The target was a DUF551 domain-containing protein.

Target sequence: MSQLDWMSGDTKPDRQGYYETRYDTGCTAITLYSVLGWMPVKTPGNMVSWRPLPPAVEKEEAERHIQELRAAQSHIPMDY

Starting nanobody, numbered sequentially along the chain: QVQLVETGGGSVQAGDSLTLSCAASERTSSIVPMGWYRQVPGKEREPVAALLISDGRTNYADSVEGRFTISRDNAKNTMYLRMSSLKPEDTAVYYCAAVYIDPGGHFNSYWGQGTQVTVSS

Co-folded model of the target and the binder:
Amino acid sequence: MSQLDWMSGDTKPDRQGYYETRYDTGCTAITLYSVLGWMPVKTPGNMVSWRPLPPAVEKEEAERHIQELRAAQSHIPMDY
Amino acid sequence: QVQLVETGGGSVQAGDSLTLSCAASERTSSIVPMGWYRQVPGKEREPVAALLISDGRTNYADSVEGRFTISRDNAKNTMYLRMSSLKPEDTAVYYCAAVYIDPGGHFNSYWGQGTQVTVSS
């Protein structure tokens, strides 16, 4: 059982990070919230709620995203 | 530390177009999203447009969808916001922002000093 309940989609997290988001279609996704708001996901529907992720899961998602970003830039001559 | 510099702001009339640019001072490989937000004095800041670096997906505020286009020049580490069909309610200070994940998994956000856009009726 999660330590935290779902928060209304009308509210915003207090800090940037990855969160679990839930949609009016019943689907869920792991979605980045930042100073730029919620980032787009391919999950159909409108977001209706969100909740924090366990720290280990959030860290894994961040690492995966960094690796994905580096792979997308592997053929471009850019410094890391 | 990344520094962002906005250019392209100014005063225009309703219906005009304007393109904002945002250049990063350094190359960065760990920027997750880049985008724009705006602030009208006395109101909370509002996200305007965001671009996810990993796959290029974009998101726009409802108030600007269909009128504004965010794009990025991957080779120049520069982001653009093309604003068309401008309205007086688009008047605000526009800030570009970048969200960076450091090797420790912590989020850092960077933003510029802002550029004023004023739209007269």

All structures and outcomes here came from computational prediction, and real binding may differ.

The first mutant made the change P33→V in the binder's CDR1, and the predicted binding outcome, relative to the starting design, was a gain. Proline had packed against the target's L36 and M39, whereas valine touched only M39. Both side chains suit such a nonpolar patch, and the contacts did not explain the gain. This mutant became the working design.

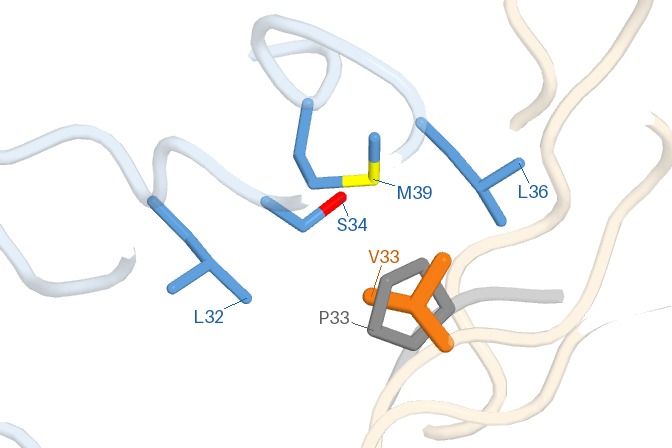
P33→V beside target L32, S34, L36 and M39, with the old side chain gray, the new one orange and target residues blue. These views use one predicted model apiece and draw its polar contacts as dashes; the text goes by what most predictions agree on, which may be fewer bonds.

The next mutant combined R57→D in CDR2 with A97→F in CDR3, and the expected outcome for engagement of the target was a large loss. Arginine had rested on target P40 and alanine on target L36, but the mutant had no reliable bound pose. Either the charge reversal or the much larger ring could have been responsible. Neither change was kept.

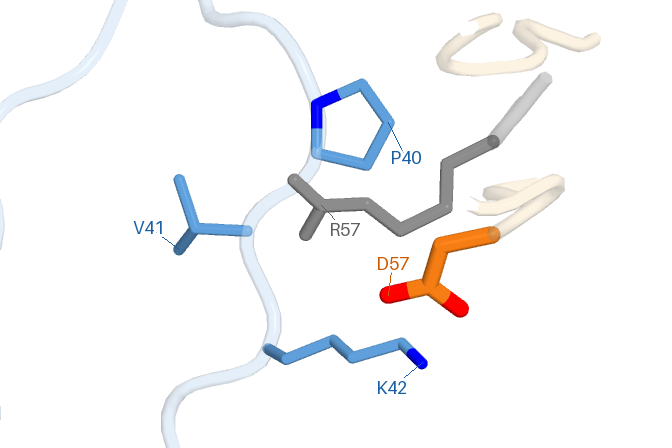
R57→D with target P40, V41 and K42.

With G105→L in CDR3, the nanobody was predicted to be a better binder than the working design. Glycine had made no consistent contact, while leucine reached the target's Y18 and the helical residues E58, K59 and A62. It probably helped by burying nonpolar surface, which even glutamate and lysine offer along their stems. Elsewhere, binder S54 met target E68, and binder V32 left target L69. The leucine was carried forward.

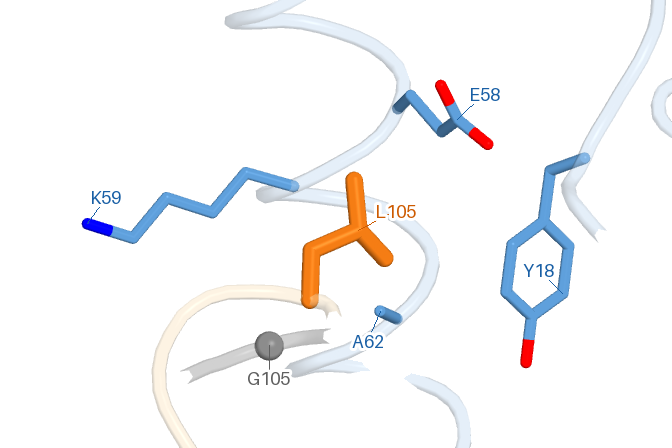
G105→L with target Y18, E58, K59 and A62.

Modelling S109→W in CDR3 suggested essentially unchanged binding. Serine had hydrogen-bonded to target Q16 and touched target V35, and tryptophan kept only the V35 contact. Binder Y37 and L52 gained packing, while binder S54 lost a hydrogen bond and binder R57 lost some packing. These shifts may have cancelled out. Serine stayed.

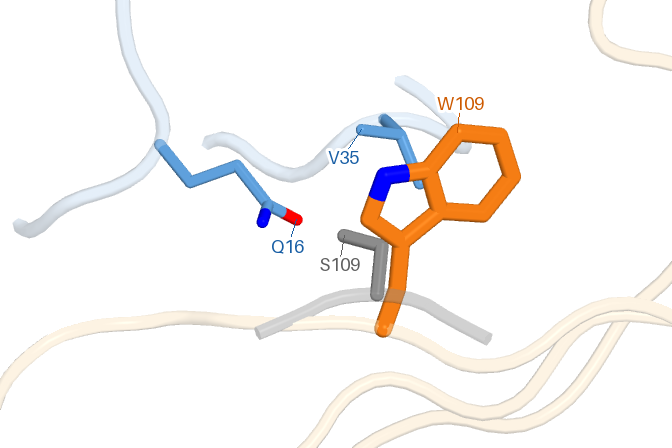
S109→W with target Q16 and V35.

The CDR2 pair R57→I and T58→W was predicted to reduce affinity. Isoleucine still lay against the target's P40, V41 and K42, but could not make arginine's hydrogen bond to the P40 backbone. Tryptophan reached the target's terminal Y80, where threonine had only grazed target P40. Neither change could be blamed alone, and both were dropped.

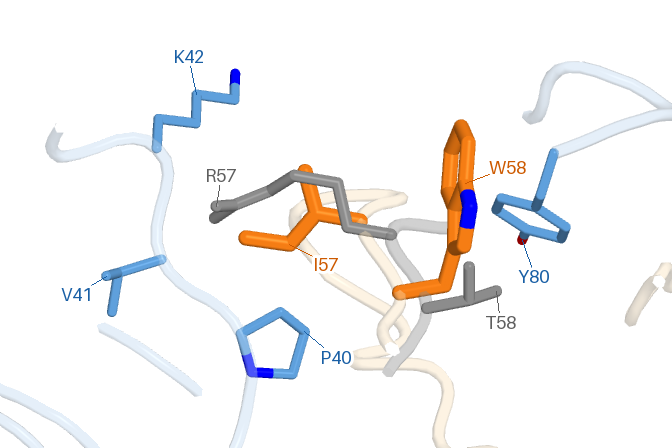
R57→I and T58→W with target P40, V41, K42 and Y80.

For S30→N in CDR1 with I101→V in CDR3, the computed binding outcome was a wash against the working design. Serine had brushed target L69, and asparagine brushed target I66 and R70 as well. Valine, one carbon shorter than isoleucine, held on to target I66 but no longer reached target Y18. The working design was left as it was.

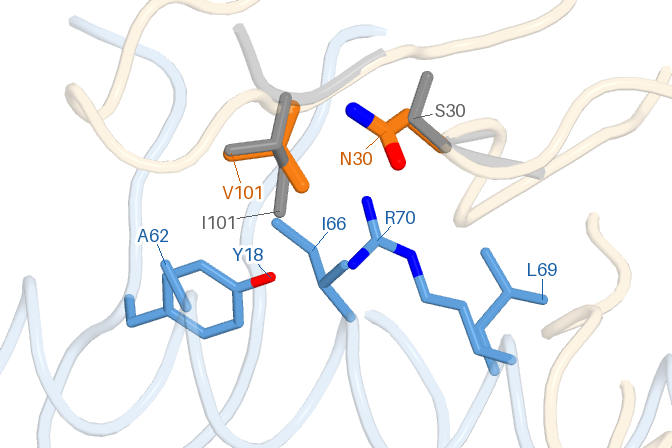
I101→V and S30→N with target Y18, A62, I66, L69 and R70.

The predicted outcome of Y100→S in CDR3 was improved engagement of the target. Neither tyrosine nor serine made a lasting contact there. Binder V33 gained packing on target L36, and binder L105 lost target K59. Any benefit was presumably indirect, perhaps through the way the loop settled. Serine joined the working design.

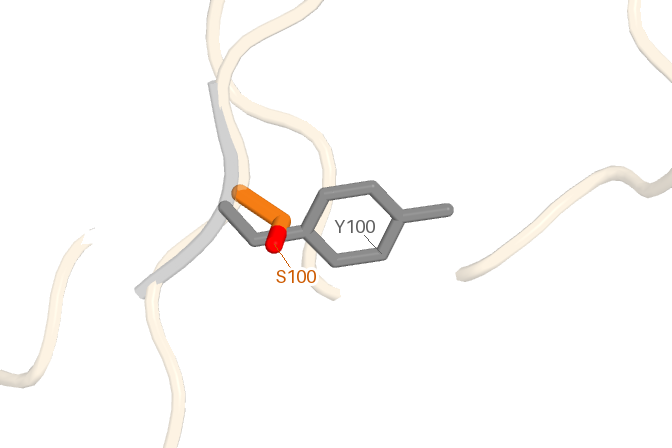
Y100→S, with no target residue near enough to be drawn.

The CDR2 mutant N59→D was expected to be a worse binder than the working design. Both residues packed on target P40, but only asparagine hydrogen-bonded to the backbone of target W38. Aspartate has almost the same shape, yet it carries a negative charge and has no side-chain hydrogen to donate. The likely cost was a charged group left against the target without a partner. Asparagine was retained.

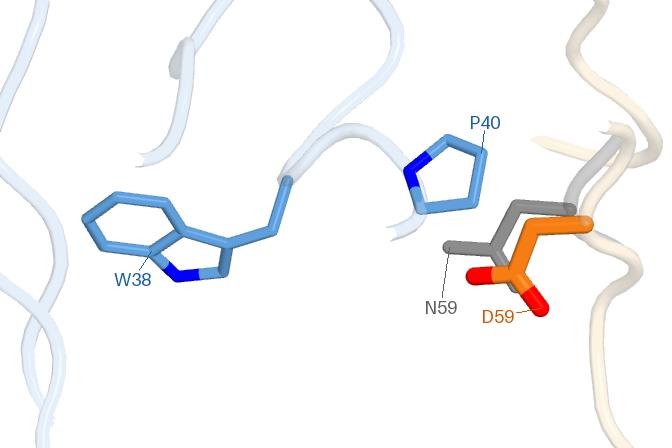
N59→D with target W38 and P40.

The model for A97→W in CDR3 suggested far poorer binding. Alanine's methyl group had packed on target L36, and with tryptophan no dependable complex emerged. This single change echoed the earlier mutant containing A97→F, and it implied that L36 sat too close to leave room for an aromatic ring. Alanine remained.

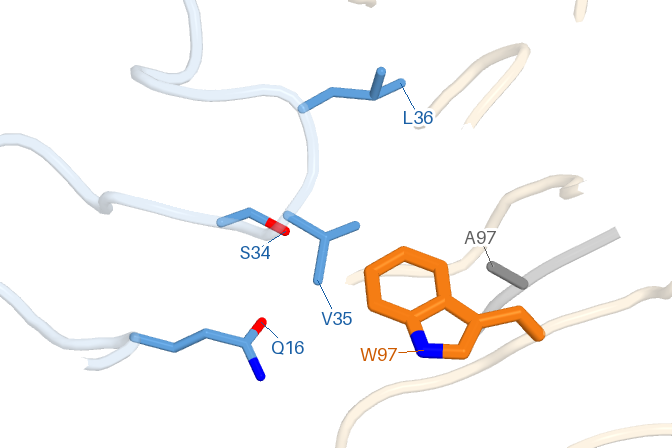
A97→W with target Q16, S34, V35 and L36.

Together, G35→Y in CDR1 and L52→H in CDR2 were predicted to reduce affinity greatly. Tyrosine pressed on target L36, which glycine had hardly touched, and histidine took over leucine's contact with target M39. However, binder V33 and A97 both lost L36, and binder N59 lost its backbone hydrogen bond. The tyrosine may have crowded out its neighbours, or the more polar histidine may have suited methionine poorly. The pair was discarded.

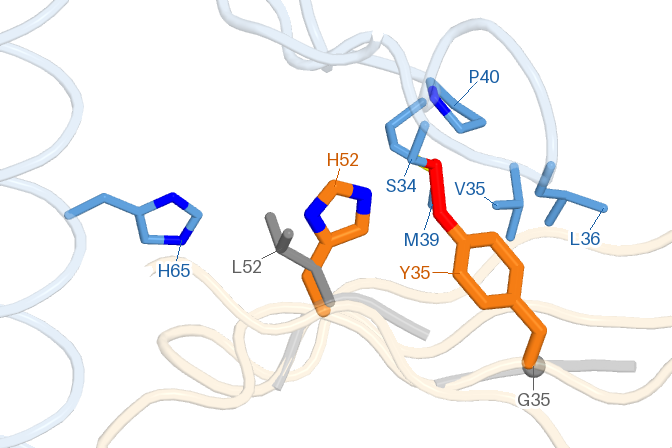
L52→H and G35→Y with target S34, V35, L36, M39, P40 and H65.

Measured against the working design in the model, the binding outcome for S54→M in CDR2 was a loss. Serine had hydrogen-bonded to H65 and packed against E68 and L69, all on a target helix. Methionine kept only E68, suggesting that a long, flexible chain fitted this spot badly. It was not adopted.

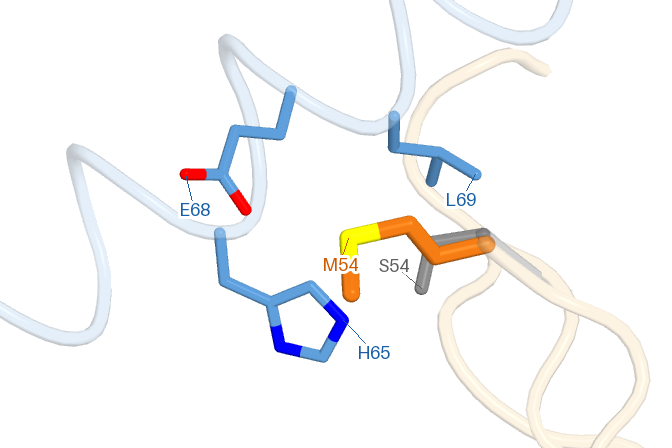
S54→M with target H65, E68 and L69.

At the same position, the expected outcome of S54→Y for engagement of the target was a loss. Tyrosine touched target H65, E68 and L69, but serine's hydrogen bond was gone, and binder V32 lost its hold on H65. The ring may have been too bulky to sit against the helix without disturbing nearby packing. Serine again stayed.

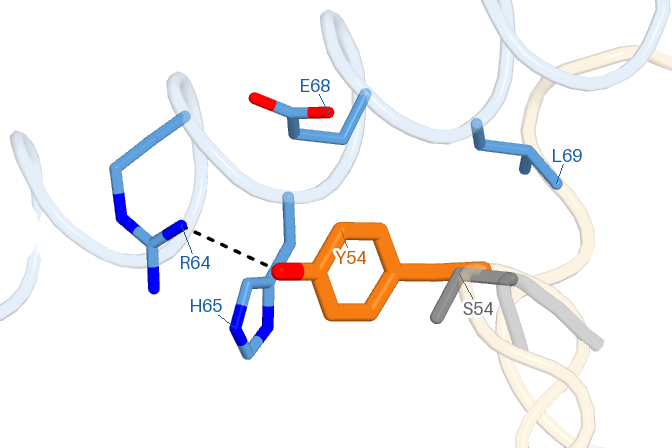
S54→Y with target R64, H65, E68 and L69.

A mutant carrying T58→D in CDR2 and F107→I in CDR3 was predicted to be about as good a binder as the working design. Aspartate, like threonine, only skimmed target P40. Isoleucine preserved phenylalanine's packing on target Q16, G17 and Y18, but missed target L32. Binder V99, I101 and L105 gained contacts as binder V33, L52 and S54 lost some. An aromatic ring therefore seemed dispensable at 107, although neither change was carried forward.

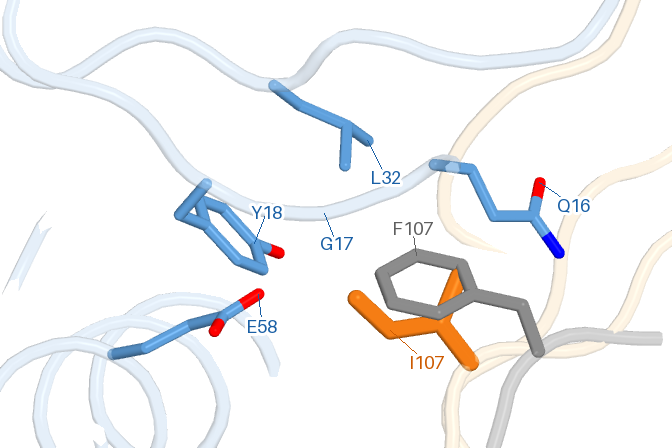
F107→I with target Q16, G17, Y18, L32 and E58.

Modelling L52→M with N59→S, both in CDR2, suggested little change in binding. Methionine extended leucine's contact with target M39 to target P40 and H65. Serine kept P40 but lost the hydrogen bond to the target's W38 backbone. The extra packing may have paid for that bond, or a neutral serine may simply have been easier to accommodate than aspartate. The working design stood.

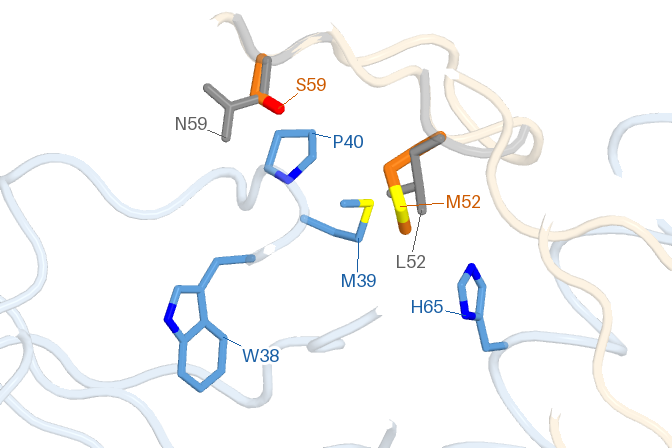
L52→M and N59→S with target W38, M39, P40 and H65.

The combination of S30→N in CDR1 and S54→V in CDR2 was predicted to enhance affinity. Asparagine made only glancing contact with target I66 and L69. Valine gave up the hydrogen bond to target H65 but packed on H65, E68 and L69 together. A compact, branched side chain plausibly fitted where methionine and tyrosine had not. Valine was never tried alone, however, so the credit belonged to the pair, and both entered the working design.

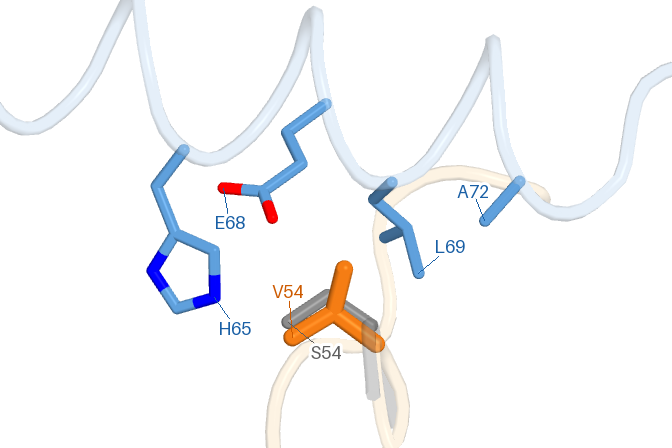
S54→V with target H65, E68, L69 and A72.

For R57→G in CDR2, the predicted binding outcome was a wash. Arginine had lain along target P40, V41 and K42 and hydrogen-bonded to the V41 backbone, whereas glycine scarcely reached P40. Those contacts evidently added little net benefit in the model, so the earlier losses involving position 57 probably had causes beyond the removal of arginine. Arginine was nonetheless kept.

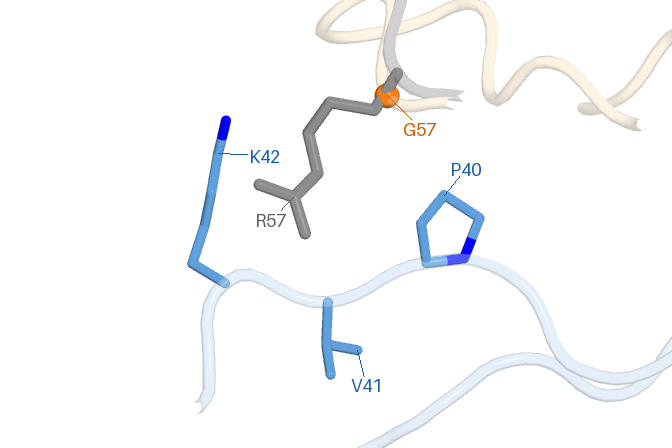
R57→G with target P40, V41 and K42.

The computed outcome of I53→T in CDR2 with I101→L in CDR3 was better engagement of the target. Threonine loosened the contact that isoleucine had made with target L69. At 101, isoleucine had by then been touching only target Y18, while leucine spanned Y18, A62 and I66. Branching farther from the backbone may have let it fill this nonpolar patch, though the changes were not separated. Both were carried forward.

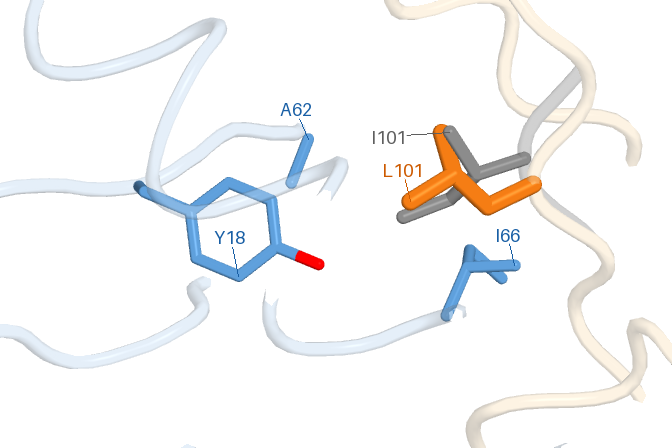
I101→L with target Y18, A62 and I66.

With V32→D in CDR1 and L101→Y in CDR3, the nanobody was predicted to be a far worse binder than the working design. Valine had packed on target H65, and leucine on target Y18, A62 and I66, but the mutant could not be placed on the target with confidence. A buried charge, an oversized ring or both could have accounted for this. Neither was kept.

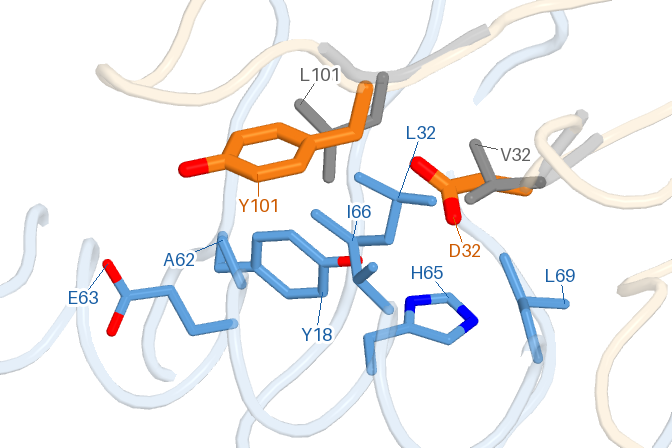
L101→Y and V32→D with target Y18, L32, A62, E63, H65, I66 and L69.

The best design overall carried S30→N, P33→V, I53→T, S54→V, Y100→S, I101→L and G105→L. It had a confidently modelled interface and was predicted to bind far better than the starting nanobody.

Final sequence: QVQLVETGGGSVQAGDSLTLSCAASERTSNIVVMGWYRQVPGKEREPVAALLTVDGRTNYADSVEGRFTISRDNAKNTMYLRMSSLKPEDTAVYYCAAVSLDPGLHFNSYWGQGTQVTVSS

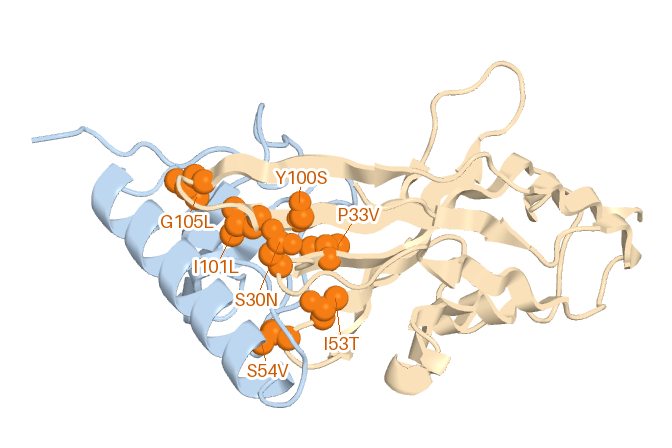
The whole final complex, with the target pale blue, the binder pale orange and side chains that differ from the start as orange spheres.

The predictions favored closely fitting, mostly nonpolar side chains on two parts of this target. Around the target's loop residues L36 and M39, the binder used V33, Y37, P47, A50, L52 and A97, with a small residue preferred at 97. Along the target's helical face and the neighbouring Y18, the model favored leucine at binder 105, and the best design had leucine at 101 and compact valines at 32 and 54. Binder F107 covered target Q16, G17 and L32. Hydrogen bonds from binder Y37, R57, N59 and S109 completed the interface, although those at 57 and 109 could be given up at little predicted cost.

The predictions argued against tryptophan at binder 97, long or bulky residues at 54, and aspartate at 59. Phenylalanine at 97, tyrosine at 35 or 101, histidine at 52, aspartate at 32 or 57, and isoleucine at 57 with tryptophan at 58 were also suspect, but were seen only in pairs. Overall, the model favored filling open nonpolar surface with modest aliphatic side chains, while keeping bulk and unpaired charge out of places where the two proteins already met closely.